Target, a YbaK/EbsC family protein from a Chloroflexaceae bacterium: MTTVYDVILDTLHERGIQFVIHEHNEVRTVAEAQENLPFPVDHLLKTIVFKIKPDRWVLVALRGADLVDYALLAEVLNVRRNQLHTADRDEVAEWFGVEVGSVSPIPTIEDVLVIIDANATDLDVVYCGVGRSDRTLELRLVDLIHITGAQICAIVRDAHDDAER

Starting nanobody: QVQLQESGGGSVQAGGSLRLSCVASGSTSLITKTDWYRQAPGKQRELVAGIFSDGRIDYGDFVKGRFTISRDNAKNTVYLQMDSLKPEDTAVYYCAAVLPDGIFTWYKYWGHGTQVTVSS

The predicted pose of the binder on its target:
């Protein structure tokens, strides 16, 4: 039986991408990751699944500490704000087939747009989901961009603290 | 997991005000965004307003200026103050929260809804 994890690994191997798979126990929070995992959490790339009504999907990858500005994202996508919402758990399971909490920025279904936030481009190496809750994918960001065809967009508005420097 | 409980709905005359409350329990410290959505009969759910954990606010286009979202962290409660209500505001209002499950994925979780009815 071929899993989303297996498909992602096959893609990485077929493309000759250098990567590391970290095996670990499931962690529920960034704080637990800092205590229990060997990789720097400030290089963590989270992936949020968005739906554009009625039936288009977008994977948005960004630094773990950053928050997506949904209005900026809607502008980038050229859609109305009310067309765009974060996917719920059932939608992610049905359409992406990943274990809970393990969405990868590498899509395994057709017709999915990938956006990587511009602030993430400061990172050389990133750590992201790979379809299993007990595995983390480490790879170079430039390789992730190439394999996904990701668009680089500014979809994080500076927090008021950052804007006040 | 998080549980969301809406309250404060009811009937009001046009021009009146209502304050909705969404009380969260469970993994509340993980919530990065809390939203109010509404659904009128025969229509799709639509965003009314949302508040991010860092305090930024995200308003739906049709309600700008009449509705105010706010948060009381001590009570794990997000409020929607609805002023100058119109009959077209009649809908079921849903609270939703966005939070991680694991470290790589954020999900939306829905409340059960509270009815708001605005009579002319």

Numbering runs sequentially along each chain, with no antibody scheme. In the starting complex, the nanobody's CDR3 lay across the target's Leu44–Ile48 stretch and Val100–Val103 loop, while CDR1, CDR2 and part of the framework met the target around Leu67, Tyr70 and Arg81. All complexes here were modelled, so both structures and binding outcomes are predictions, not measurements. Each mutant was built on, and compared with, the best binder so far, which I'll call the working design.

When Leu99Ala/Trp106Asp was introduced into CDR3, predicted binding improved greatly. Trp106 had rested against the target's Lys46 and Ile48; the aspartate still touched Ile48 and formed a salt bridge with Lys46. Position 99 had no stable contact either way. Elsewhere, binder Asp61 gained a hydrogen bond to target Asn82, and binder Thr105 lost its bonds to the backbone of target Gly101 and Ser102. Pairing the lysine with an acid is a plausible explanation, but neither mutation was tried alone. This became the working design.

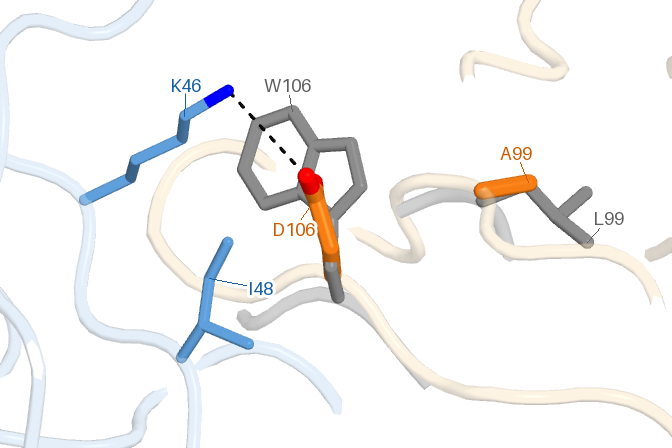
Leu99Ala/Trp106Asp near target Lys46 and Ile48, with old side chains gray, new ones orange and target residues blue. The close-ups each come from a single predicted structure, whose polar contacts are dashed; some don't hold up in repeat predictions, and the text doesn't count them.

With Asp58Gln in CDR2, the binder was expected to bind less avidly. Asp58 had made a salt bridge with target Arg81, whereas the neutral glutamine only grazed that residue and Asp69–Ala71. Hydrogen bonds from binder Leu47 and Asp61 to target Asn82 also disappeared. The charge probably mattered, and Asp58 stayed.

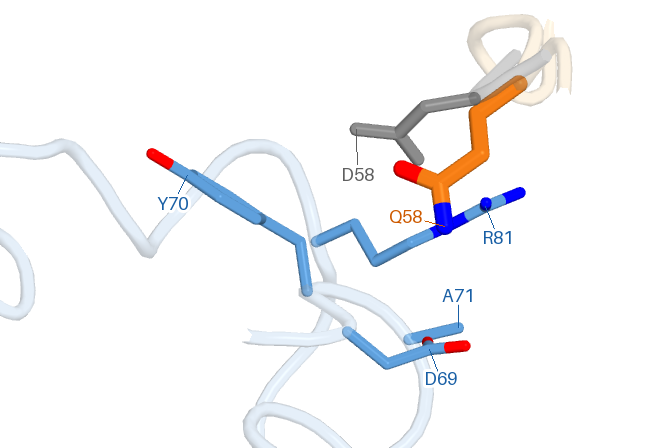
Asp58Gln beside target Asp69, Tyr70, Ala71 and Arg81.

The Ile103Leu mutant, modelled with the target, seemed no different as a binder. Leucine kept this CDR3 position's contacts with target Val27, Thr29 and Ala33 but lost Val30 and Leu44. This largely nonpolar patch apparently tolerated a differently branched hydrocarbon. Ile103 was retained.

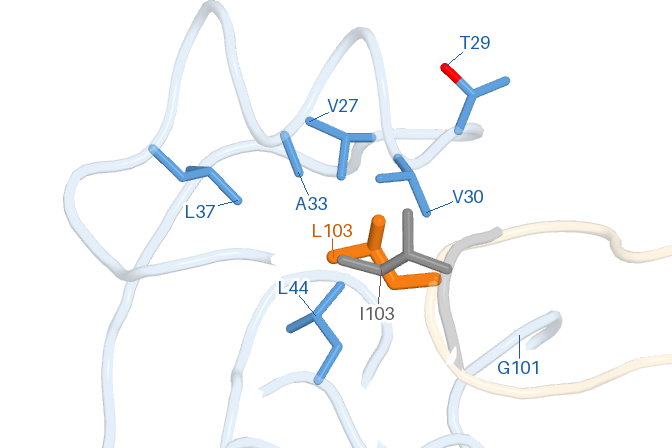
Ile103Leu among target Val27, Thr29, Val30, Ala33 and Leu44.

Putting in Asp58Glu improved predicted binding. Like aspartate, glutamate formed a salt bridge with target Arg81, although binder Asp61 lost its bond to target Asn82. The contacts alone don't explain the gain; perhaps the extra methylene let the acid reach the arginine more comfortably. Glu58 joined the working design.

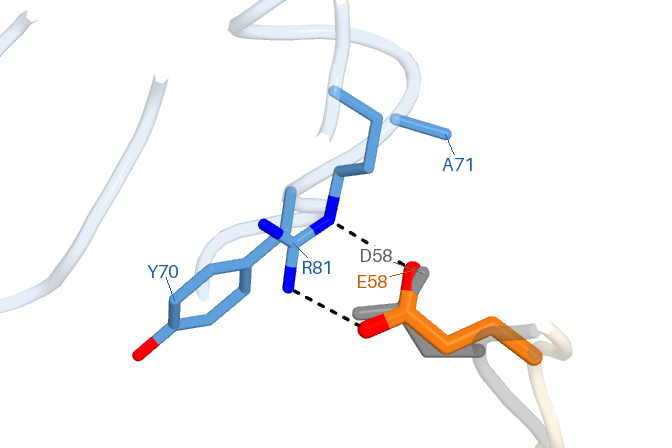
Asp58Glu near target Tyr70, Ala71 and Arg81.

With Tyr107Arg in CDR3, modelled binding was weaker. The tyrosine had lain against target Arg89, Val92 and Val100 and hydrogen-bonded to the backbone of Gly101. Arginine lost the Val92 contact and that bond, and brought a positive charge next to Arg89, which was likely unfavorable. Binder Thr105 and Asp106 picked up contacts, while Gln1 and Leu47 lost theirs. Tyr107 stayed.

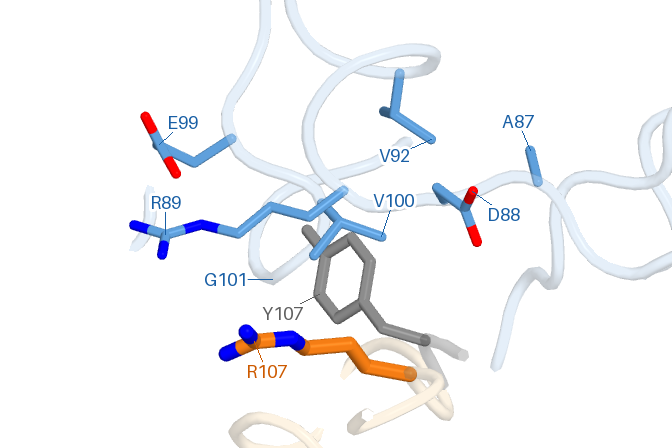
Tyr107Arg beside target Arg89, Val92, Val100 and Gly101.

The Asp54Glu/Thr105Asp mutant came out as a weaker binder in the model. In CDR2, position 54 traded contact with target Leu67 for a salt bridge to Arg157. In CDR3, Asp105 hydrogen-bonded to the target's Gly101–Val103 backbone, where threonine had bonded only to Val103. Those added polar contacts don't account for a loss. Stripping water from a carboxylate may have cost more than it returned, but the mutations can't be separated. Both were dropped.

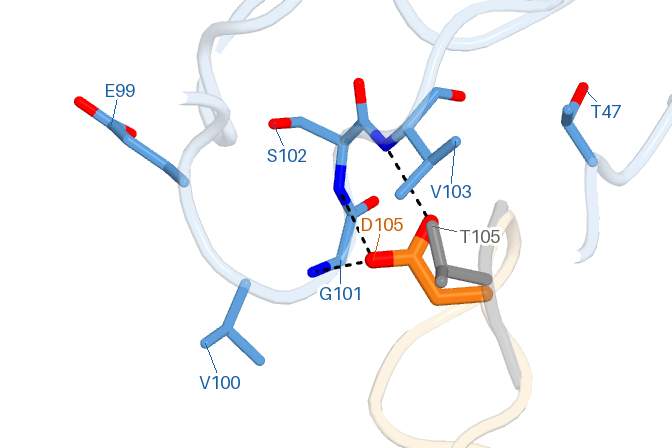
Thr105Asp against the target loop containing Gly101, Ser102 and Val103.

When Arg56Tyr/Val98Tyr was introduced, predicted binding fell sharply. Arg56 in CDR2 had formed a salt bridge with target Asp69 while sitting against the like-charged Arg157; tyrosine kept only the Arg157 contact. In CDR3, Tyr98 touched target Thr86 as valine had. Framework hydrogen bonds to target Lys53 and Asn82 vanished, hinting that the binder sat less well. Either the lost bridge or the bulk at 98 could have contributed, and neither mutation was kept.

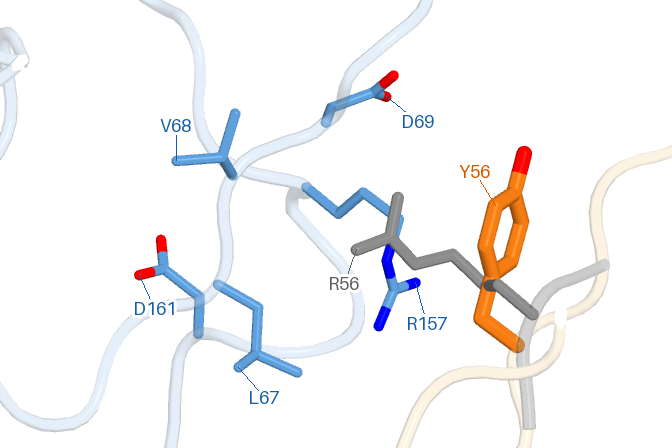
Arg56Tyr near target Leu67, Asp69 and Arg157.

With Val98Lys, the binder was predicted to bind far less avidly. Valine had sat against target Thr86, but the lysine mutant could not be placed reliably, so its contacts are unknown. A long, charged side chain may simply not suit that spot. Val98 remained.

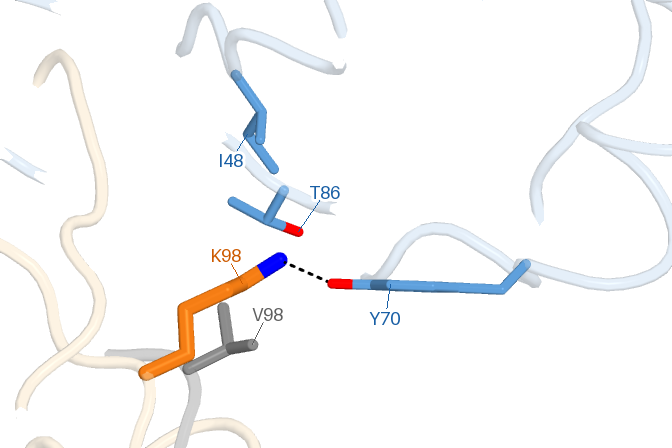
Val98Lys with target Ile48, Tyr70 and Thr86, in an uncertain pose.

Modelled in the complex, Ile103Thr/Phe104Ile looked a much weaker binder. The smaller, more polar Thr103 only brushed target Val27–Thr29 and Gly101. Phe104 had nestled among target Leu44, Tyr127, Cys128, Gly129 and Thr136, with a backbone hydrogen bond to Thr47; isoleucine kept just Leu44. Binder Leu30 gained a contact with target Thr29, but the lost CDR3 packing probably outweighed it. The pair was discarded.

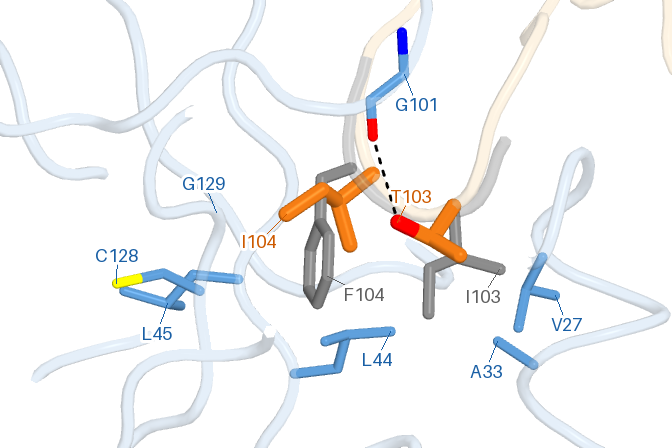
Ile103Thr/Phe104Ile near target Val27, Ala33, Leu44, Cys128 and Gly129.

Introducing Val98Ile left predicted binding about the same. Isoleucine met target Thr86 just as valine did, suggesting room for another methyl group but no reward for it. The working design kept valine.

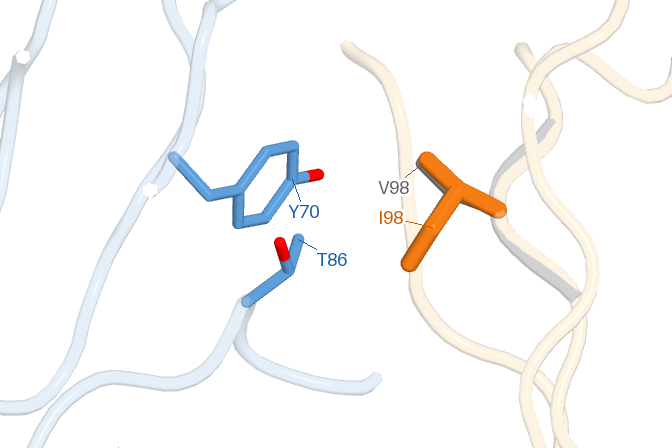
Val98Ile beside target Tyr70 and Thr86.

With Phe104Ser, expected binding dropped steeply. Serine preserved the backbone bond to target Thr47, touched Ser102 and hydrogen-bonded to the Gly129 backbone, but gave up all the ring's packing. Since this mutation came alone, it is good evidence that polar bonds could not substitute for filling that pocket. Phe104 stayed.

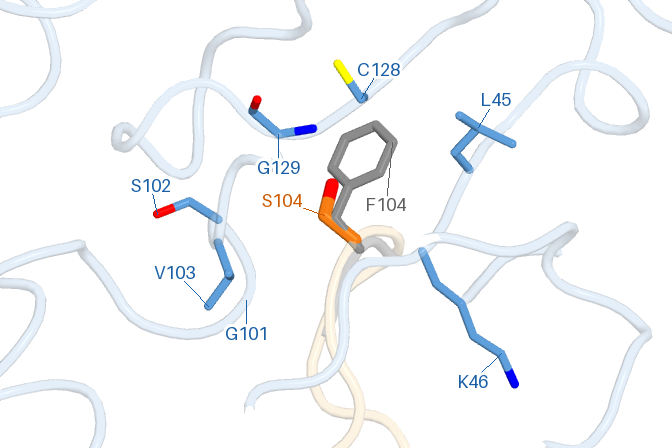
Phe104Ser near target Ser102, Cys128 and Gly129.

The Phe104Thr/Tyr107Ile mutant appeared a far weaker binder when modelled. It adopted a different pose, with Thr104 grazing target His13 and Ile107 against target Ile21, and both positions lost their former partners. Removing both aromatic rings may have left too little to hold CDR3 in its site. Neither mutation was carried forward.

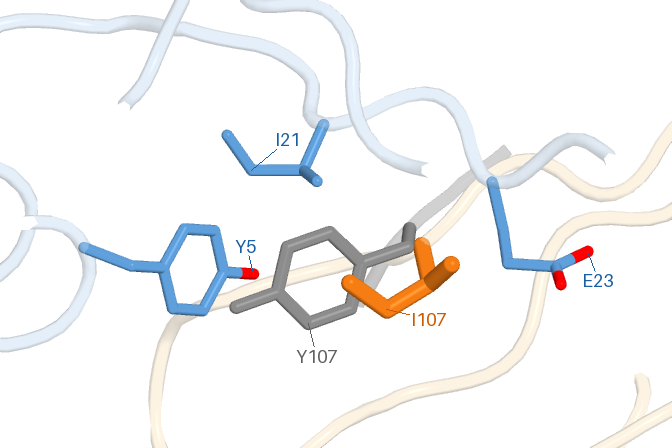
Tyr107Ile near target Tyr5, Ile21 and Glu23, with the old binder superimposed on the new pose.

When Phe104Leu/Tyr109Val went into CDR3, predicted binding weakened. Leucine held on to target Leu44, Cys128 and the Thr47 backbone bond, but no longer reached Tyr127, Gly129 or Thr136. Position 109 lost a marginal contact with target Arg89, and neighboring hydrogen bonds shifted. Leucine plausibly filled the pocket only partly, though Tyr109Val may share responsibility. The working design was unchanged.

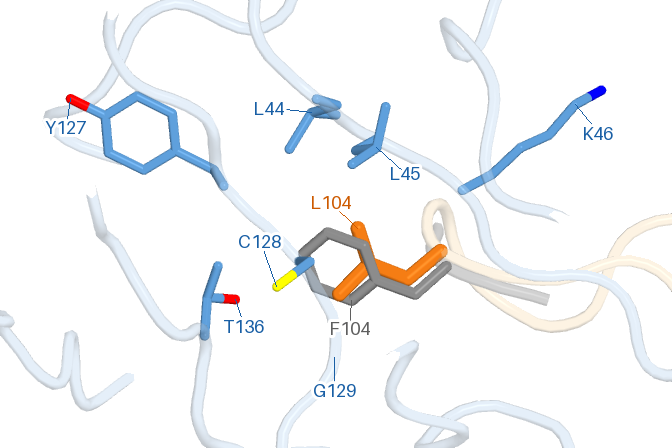
Phe104Leu among target Leu44, Tyr127, Cys128, Gly129 and Thr136.

With Phe52Met in CDR2, the binder was predicted to bind more avidly. Phenylalanine had contacted target Tyr70, while methionine reached both Tyr70 and Leu67. Framework Trp110 also gained a hydrogen bond to target Asp88. A flexible nonpolar chain probably followed this surface better than a rigid ring. Met52 entered the working design.

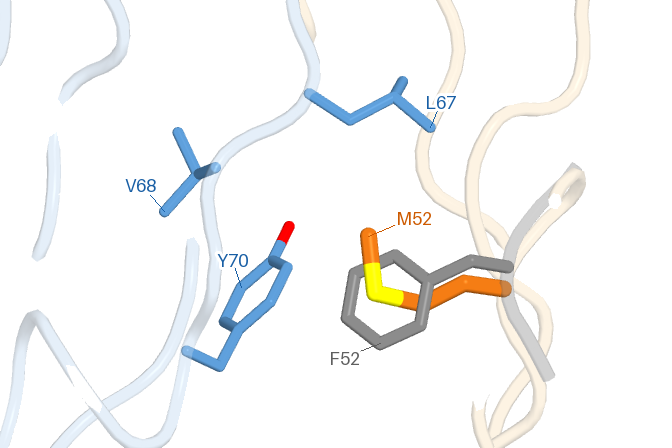
Phe52Met beside target Leu67, Val68 and Tyr70.

The modelled Lys108Gln mutant seemed to bind much as before. Glutamine kept this CDR3 position's contacts with target Thr86 and Asp88 and its backbone bond to Ala87, though binder Trp110 lost touch with Asp88. The positive charge appeared dispensable, as might be expected when the hydrogen bond comes from the main chain. Lys108 was retained.

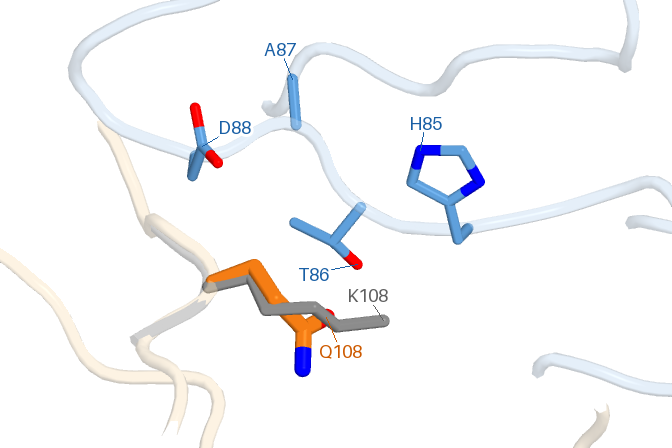
Lys108Gln alongside target His85, Thr86, Ala87 and Asp88.

Introducing Arg56Glu made little difference to predicted binding. The salt bridge to target Asp69 gave way to one with Arg157, which binder Asp54 now also bridged, while binder Leu47 lost its bond to target Asn82. With opposite target charges on hand, reversing the charge seems to have been an even trade. Arg56 stayed.

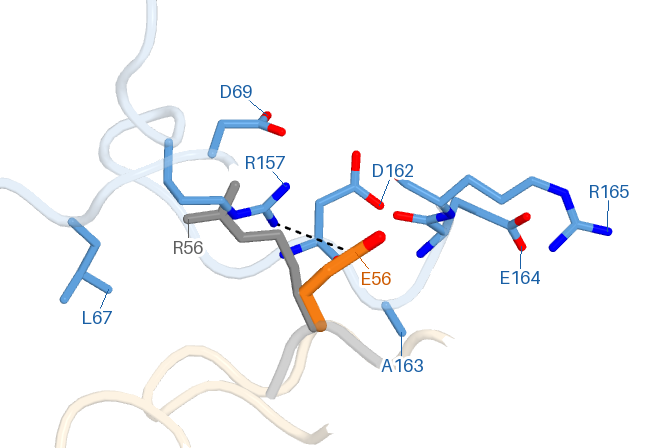
Arg56Glu near target Asp69 and Arg157.

With Phe104Tyr, the binder was expected to bind about as well as before. The ring still met target Cys128, Gly129 and Thr136, and the backbone bond to Thr47 survived. Contacts with Leu44 and Tyr127 were exchanged for hydrogen bonds to target His24 and Thr136. The pocket apparently accepted either aromatic ring, and phenylalanine was kept.

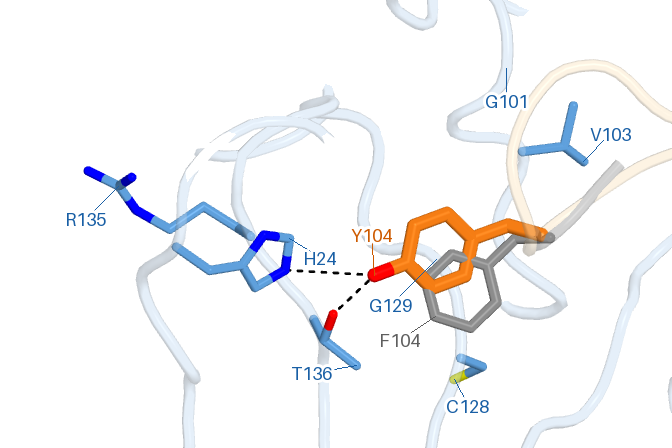
Phe104Tyr among target His24, Cys128, Gly129 and Thr136.

The Asp101Ile mutant, in the model, seemed an equally good binder. This CDR3 aspartate had formed salt bridges with target Arg28 and Arg89 and touched Val100; isoleucine lay against Val100 and Gly101 instead. The bridges may have been worth little, or the new packing may have offset their loss. Asp101 remained.

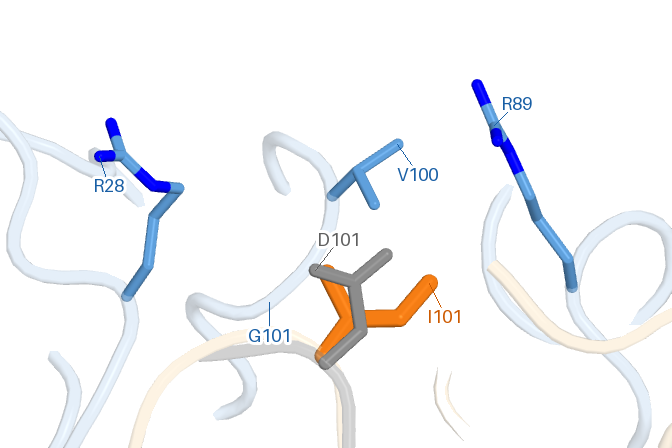
Asp101Ile near target Arg28, Arg89, Val100 and Gly101.

The best design overall carried Phe52Met/Asp58Glu/Leu99Ala/Trp106Asp. It had a confidently modelled interface and was predicted to bind far better than the starting nanobody.

Final sequence: QVQLQESGGGSVQAGGSLRLSCVASGSTSLITKTDWYRQAPGKQRELVAGIMSDGRIEYGDFVKGRFTISRDNAKNTVYLQMDSLKPEDTAVYYCAAVAPDGIFTDYKYWGHGTQVTVSS

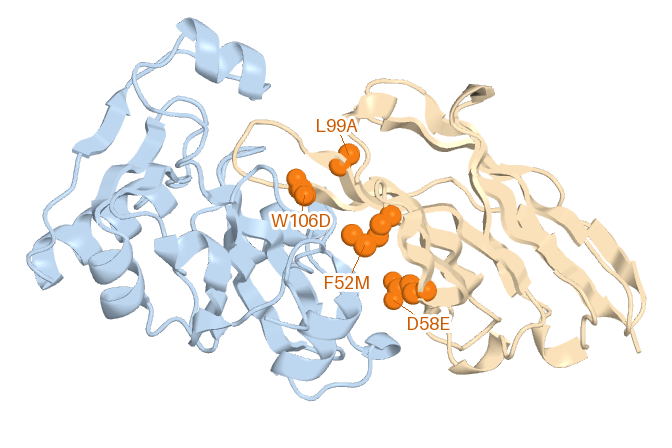
The final complex, with the target pale blue, the binder pale orange and side chains that differ from the start as orange spheres.

For this target, the predictions favor a CDR3 anchored by phenylalanine or tyrosine at binder position 104, in the pocket by target Cys128 and Thr136. Around it they favor isoleucine or leucine at 103, tyrosine at 107, and valine or isoleucine at 98. They favor an acid at 58 facing target Arg81, preferably glutamate, and probably one at 106 facing target Lys46, although that mutation was only tried together with Leu99Ala. Methionine suited position 52, against target Leu67 and Tyr70. Binder positions 56, 101 and 108 each tolerated a change of charge, so not every charged residue at the interface needs preserving. The predictions argue against small or polar replacements for the ring at 104, a neutral amide at 58, lysine at 98, and arginine at 107 next to the target's Arg89.